# Substitutions in an antibody Fv directed at a Bacteroidota thioredoxin

The starting design is an antibody Fv whose heavy chain (HC) and light chain (LC) both contact the target, a thioredoxin from Bacteroidota. All structures and binding effects here are model predictions, and experiments might show otherwise.

Target sequence: MQNVFSYADFSQKMEGHDRVALLIHNPENEFSRCAFRSITEALHLSQTISVFIADVSQVRDIHSVYRIENEPSLLLFVKGELVNVVEGCHESDYFKAMMDHGLSGKN

Starting design: VH: EVQLVESGGGLVQPGGSLRLSCAASGFSISSSSSHWVRQAPGKGLEWVASISGDGSRTYYADSVKGRFTISADTSKNTAYLQMNSLRAEDTAVYYCARYHGGGVTRAFAYWGQGTLVTVSS VL: DIQMTQSPSSLSASVGDRVTITCRASQSIFNFLAWYQQKPGKAPKLLIYSASNLQSGVPSRFSGSRSGTDFTLTISSLQPEDFATYYCQQNLGAPYTFGQGTKVEIK

Structure prediction before any mutation:
Amino acid sequence: MQNVFSYADFSQKMEGHDRVALLIHNPENEFSRCAFRSITEALHLSQTISVFIADVSQVRDIHSVYRIENEPSLLLFVKGELVNVVEGCHESDYFKAMMDHGLSGKN
Amino acid sequence: EVQLVESGGGLVQPGGSLRLSCAASGFSISSSSSHWVRQAPGKGLEWVASISGDGSRTYYADSVKGRFTISADTSKNTAYLQMNSLRAEDTAVYYCARYHGGGVTRAFAYWGQGTLVTVSS
Amino acid sequence: DIQMTQSPSSLSASVGDRVTITCRASQSIFNFLAWYQQKPGKAPKLLIYSASNLQSGVPSRFSGSRSGTDFTLTISSLQPEDFATYYCQQNLGAPYTFGQGTKVEIK
């Protein structure tokens, strides 16, 4: 996962990508650490999407743009538009499925 | 099966207090946000409050800020709405609601049956 | 805060009619728009999530669409059980604002 350091940084890095994910991560939060490990494992299995990470201890300007209420939150984008938000920790297979097929927003 | 059951409604005088409970089963309330939505008799739906799954963030409608407090107890898998300084306009059926377990979308797929709060002298 | 303007406030229709209800957001909410049905004395029921996705168990005569900040719920052939009140809601984040509702009545 590649780090982003601001909303502007994320916006620039998102350009040119058809499908992007952004993990809003709080290292002090148990569920966020859980999701980080599960997403990392999902990326080892396979991935067709660029995944970025924003550490809330360093990045605070993204929350208001996308109305982030919970950490962890995995934001899914298609052609620069937010299409889904996955909150909480899940199994690596769940995160892989969402990153592969999250365009529908279906469970 | 996911279920939400509200309790604690009743008749209370203006200026009084009441605590509503929303007992959840079939999922953990820590997995995503919990919400309260109310509906005055013959009126539309009004979102009232929400609390994040980890309890770190709370949000309130302007109409209830400073009077209502949302909280959660994960050991009892229950969300609460403490209502203080009640007014006649708080008279409504109060629903607890939440989106899909696991936090995939934010549409409120799960609702309780509602509990009636009547604020009257 | 995001305002949701729903119209009409009520309509009269006959069984078999095509019914269209609209909802406008005061700013972009992407596809984070839900539609609910409510019958007297009952809790609301989710019909459509993510603007156009049909909730499990909801009849296919219900559909949703989006054009920018304008959203539409359509009932292709109204049935007797569809006489109810309908609400849109933005689900991008708090405050989770509802439209004022549309009462669908027998003509």
């Amino acid at each position: 996962m590649q780090n982003v350091f601001s909303y502007a940084d994320f916006s620039q890095k998102m350009e040119g990508h058809d499908r992007v994910a952004l993990l809003i991560h709080n290292p002090e939060n148990e569920f966020s650490r859980c999701a980080f490990r599960s997403i990392t494992e999902a990326l080892h299995l396979s991935q067709t999407i660029s995944v970025f990470i924003a550490d809330v201890s360093q990045v605070r300007d993204i929350h208001s743009v996308y109305r982030i209420e919970n950490e962890p939150s995995l934001l899914l984008f298609v052609k620069g538009e937010l299409v889904n938000v996955v909150e909480g920790c899940h199994e690596s297979d769940y995160f892989k499925a969402m990153m592969d097929h999250g365009l529908s927003g279906k469970n | 099966e996911v279920q939400l059951v509200e309790s604690g409604g009743g008749l209370v005088q203006p200026g009084g207090s009441l605590r509503l409970s929303c007992a959840a089963s079939g999922f953990s309330i820590s997995s995503s946000s919990s919400h309260w939505v109310r509906q005055a008799p013959g009126k539309g739906l009004e979102w009232v409050a929400s609390i994040s799954g980890d309890g770190s963030r709370t949000y309130y409608a302007d109409s209830v800020k400073g009077r209502f407090t949302i909280s959660a107890d994960t050991s009892k898998n229950t969300a609460y709405l403490q209502m203080n300084s009640l007014r006649a306009e708080d008279t409504a059926v109060y629903y607890c609601a939440r989106y899909h377990g696991g936090g995939v979308t934010r549409a409120f797929a799960y609702w309780g049956q509602g509990t009636l709060v009547t604020v009257s002298s | 805060d995001i305002q949701m303007t729903q119209s009409p406030s009520s309509l009269s229709a006959s069984v078999g009619d095509r019914v269209t209800i609209t909802c406008r957001a005061s700013q972009s909410i992407f596809n984070f728009l839900a539609w609910y049905q409510q019958k007297p004395g009952k809790a609301p029921k989710l019909l459509i999530y993510s603007a156009s996705n049909l909730q499990s168990g909801v009849p296919s005569r219900f559909s949703g669409s989006r054009s920018g900040t304008d959203f539409t719920l359509t009932i292709s052939s109204l049935q007797p059980e569809d006489f109810a009140t309908y609400y849109c809601q933005q689900n991008l984040g708090a405050p989770y604002t509802f439209g004022q509702g549309t009462k669908v009545e027998i003509k």

Numbering is sequential along each chain and follows no antibody scheme. Binder residues carry HC or LC, and unlabelled residues belong to the target.

The Fv sits over an acidic loop containing Glu69 and Glu71 and a strand running from Glu81 to Glu87. HC Arg57, HC Arg106 and LC Arg66 form salt bridges with Glu71, Glu87 and Glu81, respectively. CDR-L3 meets Arg67 and Glu69, CDR-L1 covers the strand around Leu82, and CDR-H3 reaches the target's C-terminal tail. Each mutant is made from the best design so far and compared with it.

## HC S32D

HC Ser32, in CDR-H1, only grazes Glu87. Replacing it with aspartate is a predicted loss for binding. HC Asp32 finds no stable partner, and the hydrogen bonds from HC Tyr99 to Glu87 and from HC Arg57 to the Glu69 backbone disappear. An added negative charge probably suits this acidic surface poorly.

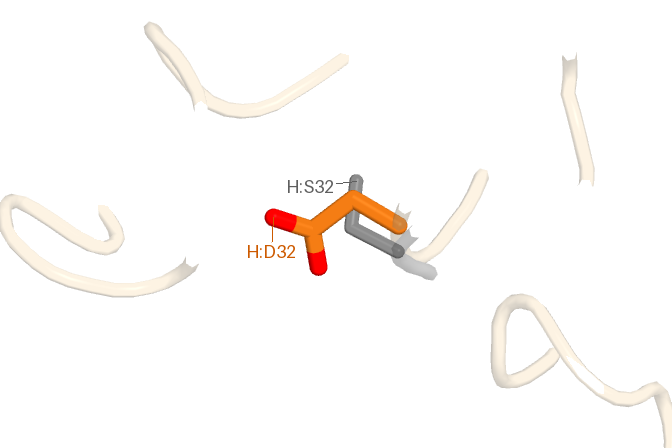
HC S32D, with the old binder overlaid on the new pose, shows the old side chain in gray and the new in orange; target residues, blue in the close-ups, are too distant to be drawn here. Only one of the repeated predictions is pictured each time, with dashes for its possible hydrogen bonds; only those that persist from model to model count as bonds in the text.

## LC Y96F

LC Tyr96, in CDR-L3, lies against Glu69 and hydrogen-bonds to it. The prediction for phenylalanine here is reduced binding. The ring now hardly reaches Glu69, and HC Tyr59 also loses its packing against that residue. Since the substitution removes only a hydroxyl, the hydrogen bond likely holds this part of the interface together.

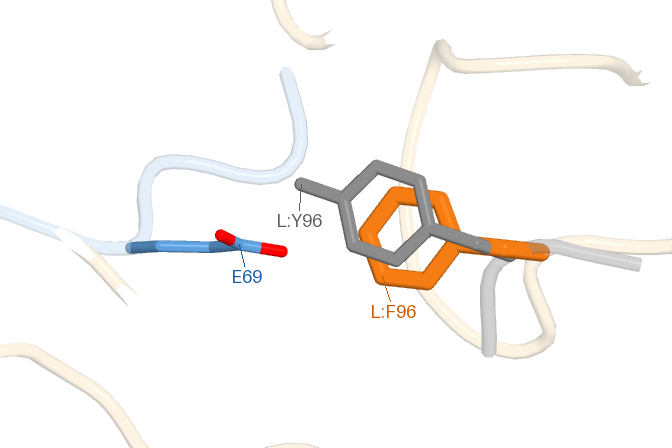
LC Y96F is shown with target Glu69.

## HC R106S and LC Y96N

HC Arg106, in CDR-H3, pairs with Glu87 and hydrogen-bonds to the Arg67 backbone, while LC Tyr96 engages Glu69. When they become serine and asparagine, modelled binding worsens sharply. The pose shifts, HC Ser106 has no lasting contact, and LC Asn96 only brushes Glu69. Both side chains are probably too short to reach their glutamates properly, although their separate effects cannot be resolved.

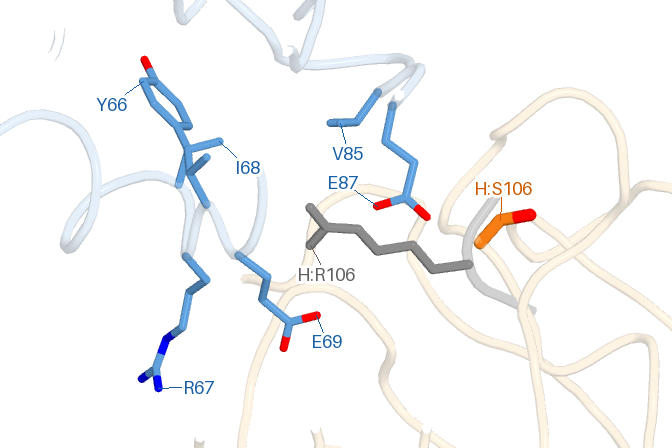
HC R106S is shown with target residues including Arg67, Glu69 and Glu87.

## LC F32H

LC Phe32, in CDR-L1, covers the strand from Leu82 to Val85. The histidine mutant is predicted to engage the target far less strongly than the best design so far. It yields no reliable pose, so its contacts cannot be described. A smaller, polar ring is plausibly a poor partner for this largely nonpolar stretch.

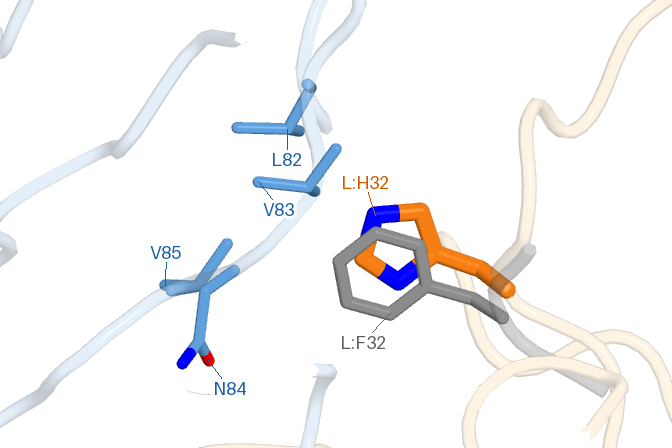
LC F32H is shown with target Leu82, Val83, Asn84 and Val85.

## LC A94D

LC Ala94, in CDR-L3, hydrogen-bonds through its backbone to Arg67 and Glu69. Aspartate at this position is a computed loss for binding. The backbone bonds survive, but the new carboxylate lies close to Glu69, and HC Arg57 loses its bond to that residue's backbone. Repulsion between like charges is the likely cause.

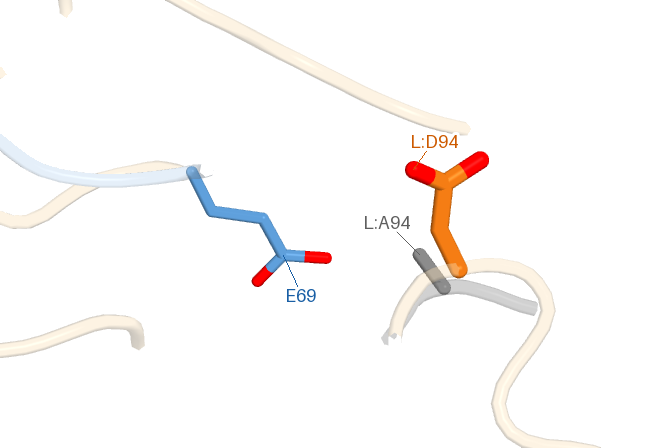
LC A94D is shown with target Glu69.

## HC Y59V

HC Tyr59, in CDR-H2, rests against Glu69. With valine in its place, the predicted call is weaker binding. HC Val59 makes no persistent target contact, and the bond between HC Tyr99 and Glu87 is lost. Valine appears too short to stand in for the ring.

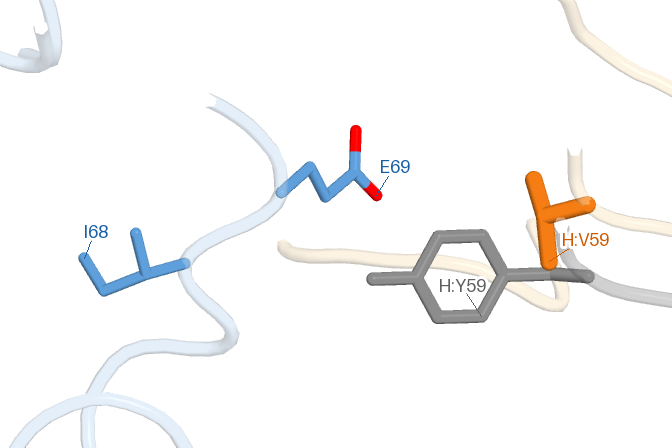
HC Y59V is shown with target Ile68 and Glu69.

## HC D54Y and HC T105R

HC Asp54, in CDR-H2, sits near the like-charged Glu71, and HC Thr105, in CDR-H3, lightly touches Asn84 and Gly105. When they become tyrosine and arginine, predicted binding improves, and this mutant becomes the best design so far.

HC Tyr54 lies against Phe31, Asn70, Glu87 and Gly88. HC Arg105 forms a salt bridge with Glu87, a hydrogen bond to the Arg67 backbone and a main-chain bond with Val85, while HC Arg106 and HC Tyr99 give up their links to Glu87. Relief of repulsion, added packing and the new arginine may all contribute, but this mutant cannot apportion the credit.

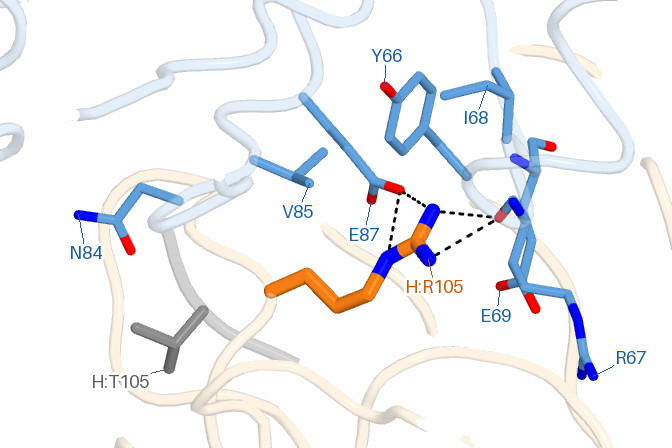
HC T105R is shown with target residues including Arg67, Val85 and Glu87.

## HC Y54S

This substitution puts serine in place of HC Tyr54, which contacts Phe31, Asn70, Glu87 and Gly88. The mutant is expected to engage the target less strongly than the best design so far. HC Ser54 keeps none of that packing, and HC Arg105 loses its bonds to the Arg67 and Val85 backbones. Because serine is also uncharged, the tyrosine seems to do more than remove an acid.

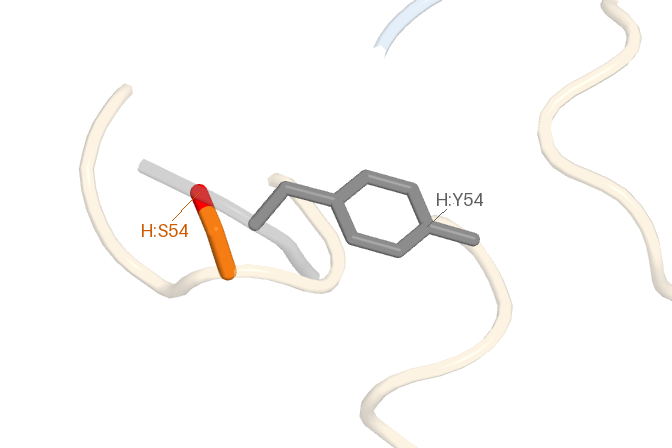
HC Y54S is shown with the old binder overlaid on the new pose and no target residue near enough to draw.

## HC R57I and LC G93Y

HC Arg57, in CDR-H2, forms a salt bridge with Glu71, and LC Gly93, in CDR-L3, skims Arg67 and Glu69. Changing them to isoleucine and tyrosine is a large predicted loss for binding. No dependable pose emerges. Loss of the charge pair, crowding by the new ring, or both could be responsible.

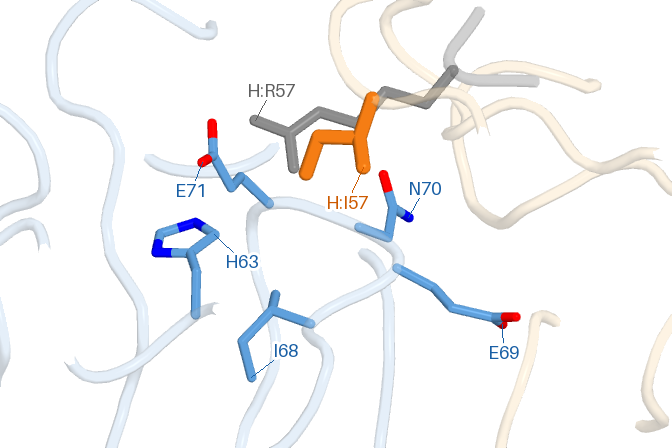
HC R57I is shown with target residues including His63, Glu69 and Glu71.

## LC F32L

LC Phe32 still spans Leu82 to Val85, and here it becomes leucine. The model's call is reduced binding. LC Leu32 retains only Leu82, and CDR-H3 loses backbone bonds to Tyr94 and Glu87. New contacts, including LC Ser50 with the Val83 backbone, apparently do not compensate. Together with the histidine mutant, this suggests that the strand favors a ring that is both broad and nonpolar.

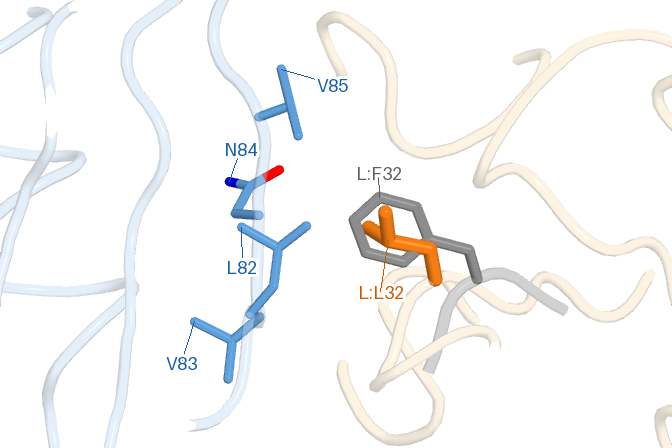
LC F32L is shown with target Leu82, Val83, Asn84 and Val85.

## HC G102P

HC Gly102, in CDR-H3, makes backbone hydrogen bonds to His90 and the helix residue Tyr94. With proline here, computed binding improves, and the substitution is carried forward. HC Pro102 drops the His90 bond but keeps the one to Tyr94 and adds packing against that residue. LC Tyr49 and LC Ser50 also gain contacts with the tail, at Lys106 and Gly105. Proline may help by stiffening a glycine-rich loop in a suitable shape.

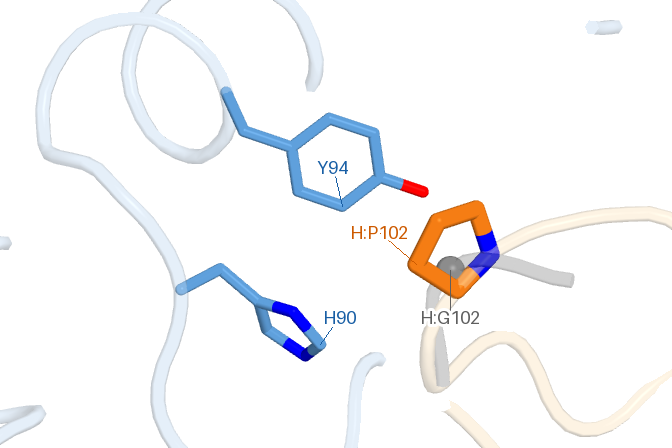
HC G102P is shown with target His90 and Tyr94.

## HC P102I

Isoleucine replaces HC Pro102, which touches Tyr94 and bonds to it through the backbone. This mutant is predicted to engage the target much less strongly than the best design so far. HC Ile102 keeps both interactions, so its own contacts do not explain the drop. Nearby contacts rearrange, with HC Gly103 losing its main-chain bond to Glu87 and HC Tyr54 losing its packing there. Proline's advantage therefore probably lies in loop shape more than in hydrophobicity.

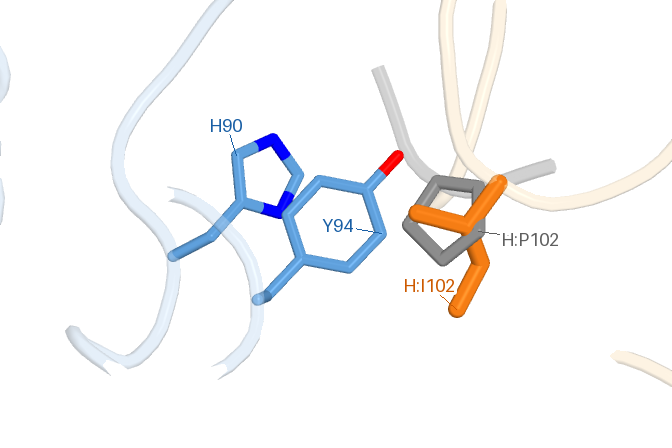
HC P102I is shown with target His90 and Tyr94.

## HC G101H

HC Gly101, in CDR-H3, makes only a glancing contact with Tyr94. Histidine here is roughly binding-neutral in the prediction and is not kept. HC His101 rests against Asn107, the target's last residue. Contact with a presumably mobile chain end may be worth little.

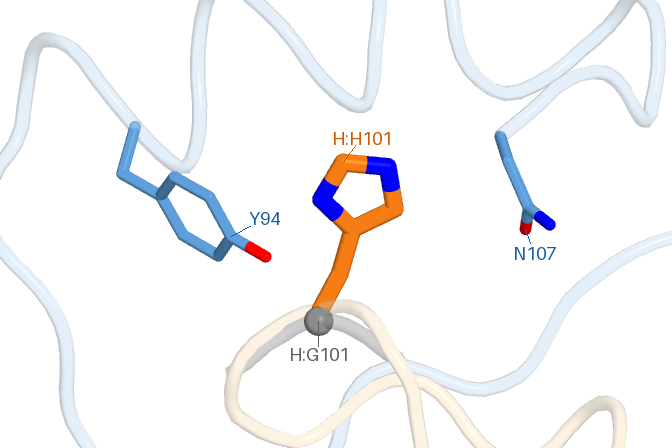
HC G101H is shown with target Tyr94 and Asn107.

## LC L92F

LC Leu92, in CDR-L3, lies against Arg67. The predicted call for phenylalanine is enhanced binding, making this the best design so far. LC Phe92 keeps Arg67 and also reaches Tyr66. The wider aromatic contact seems to outweigh what is lost: LC Ile2 and HC Arg105 with Arg67, and LC Phe32 with Val83.

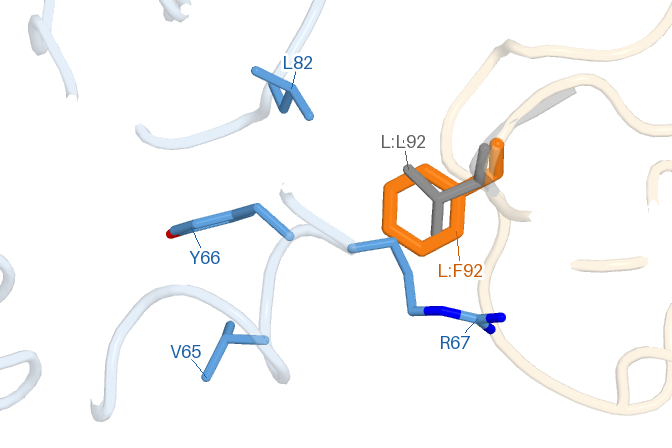
LC L92F is shown with target Val65, Tyr66, Arg67 and Leu82.

## HC R105M

HC Arg105 now forms salt bridges with Glu69 and Glu87. When it becomes methionine, modelled binding worsens. HC Met105 merely grazes Asn84 and the bond between HC Gly103 and Glu87 is lost, although HC Pro102 gains contact with His90. Methionine is long but neutral, so positive charge is probably what suits this position.

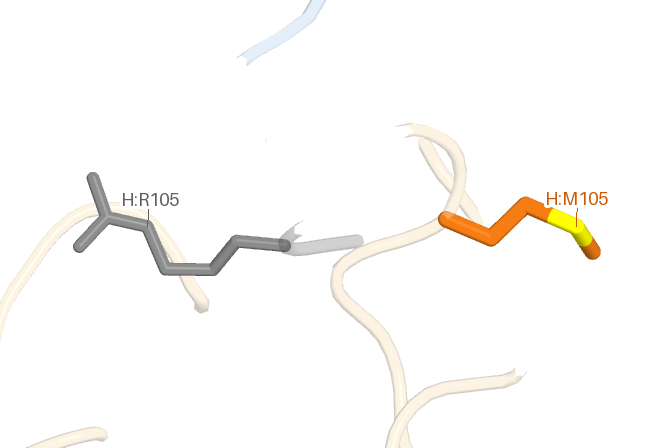
HC R105M is shown with the old binder overlaid on the new pose and no target residue near enough to draw.

## The final design

The best design overall carries HC D54Y, HC G102P, HC T105R and LC L92F. It is predicted to bind far better than the starting design, and its interface is modelled with confidence.

Final design: VH: EVQLVESGGGLVQPGGSLRLSCAASGFSISSSSSHWVRQAPGKGLEWVASISGYGSRTYYADSVKGRFTISADTSKNTAYLQMNSLRAEDTAVYYCARYHGPGVRRAFAYWGQGTLVTVSS VL: DIQMTQSPSSLSASVGDRVTITCRASQSIFNFLAWYQQKPGKAPKLLIYSASNLQSGVPSRFSGSRSGTDFTLTISSLQPEDFATYYCQQNFGAPYTFGQGTKVEIK

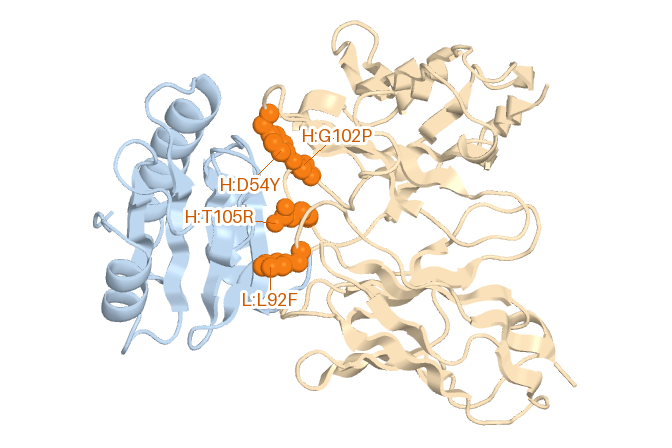
The whole final complex is shown with the target in pale blue, the binder in pale orange and side chains that differ from the start as orange spheres.

## What the target favors in a binder

The predictions favor positive charge and hydrogen-bond donors facing the target's glutamates. HC Arg105 pairs with Glu69 and Glu87, while HC Tyr59 and LC Tyr96 lie against Glu69 and bond to it. HC Arg57 and LC Arg66 pair with Glu71 and Glu81, though neither is tested alone.

They also favor broad aromatic side chains: HC Tyr54 by Asn70 and Gly88, LC Phe32 on the strand around Leu82 and Val85, and LC Phe92 against Tyr66 and Arg67. Beside Tyr94, proline at HC 102 is preferred to glycine and strongly preferred to isoleucine.

The predictions argue against placing acids near Glu69 or Glu87, removing the hydroxyl of LC Tyr96 or the charge of HC Arg105, and replacing the aromatics at HC 54, HC 59 or LC 32 with smaller side chains.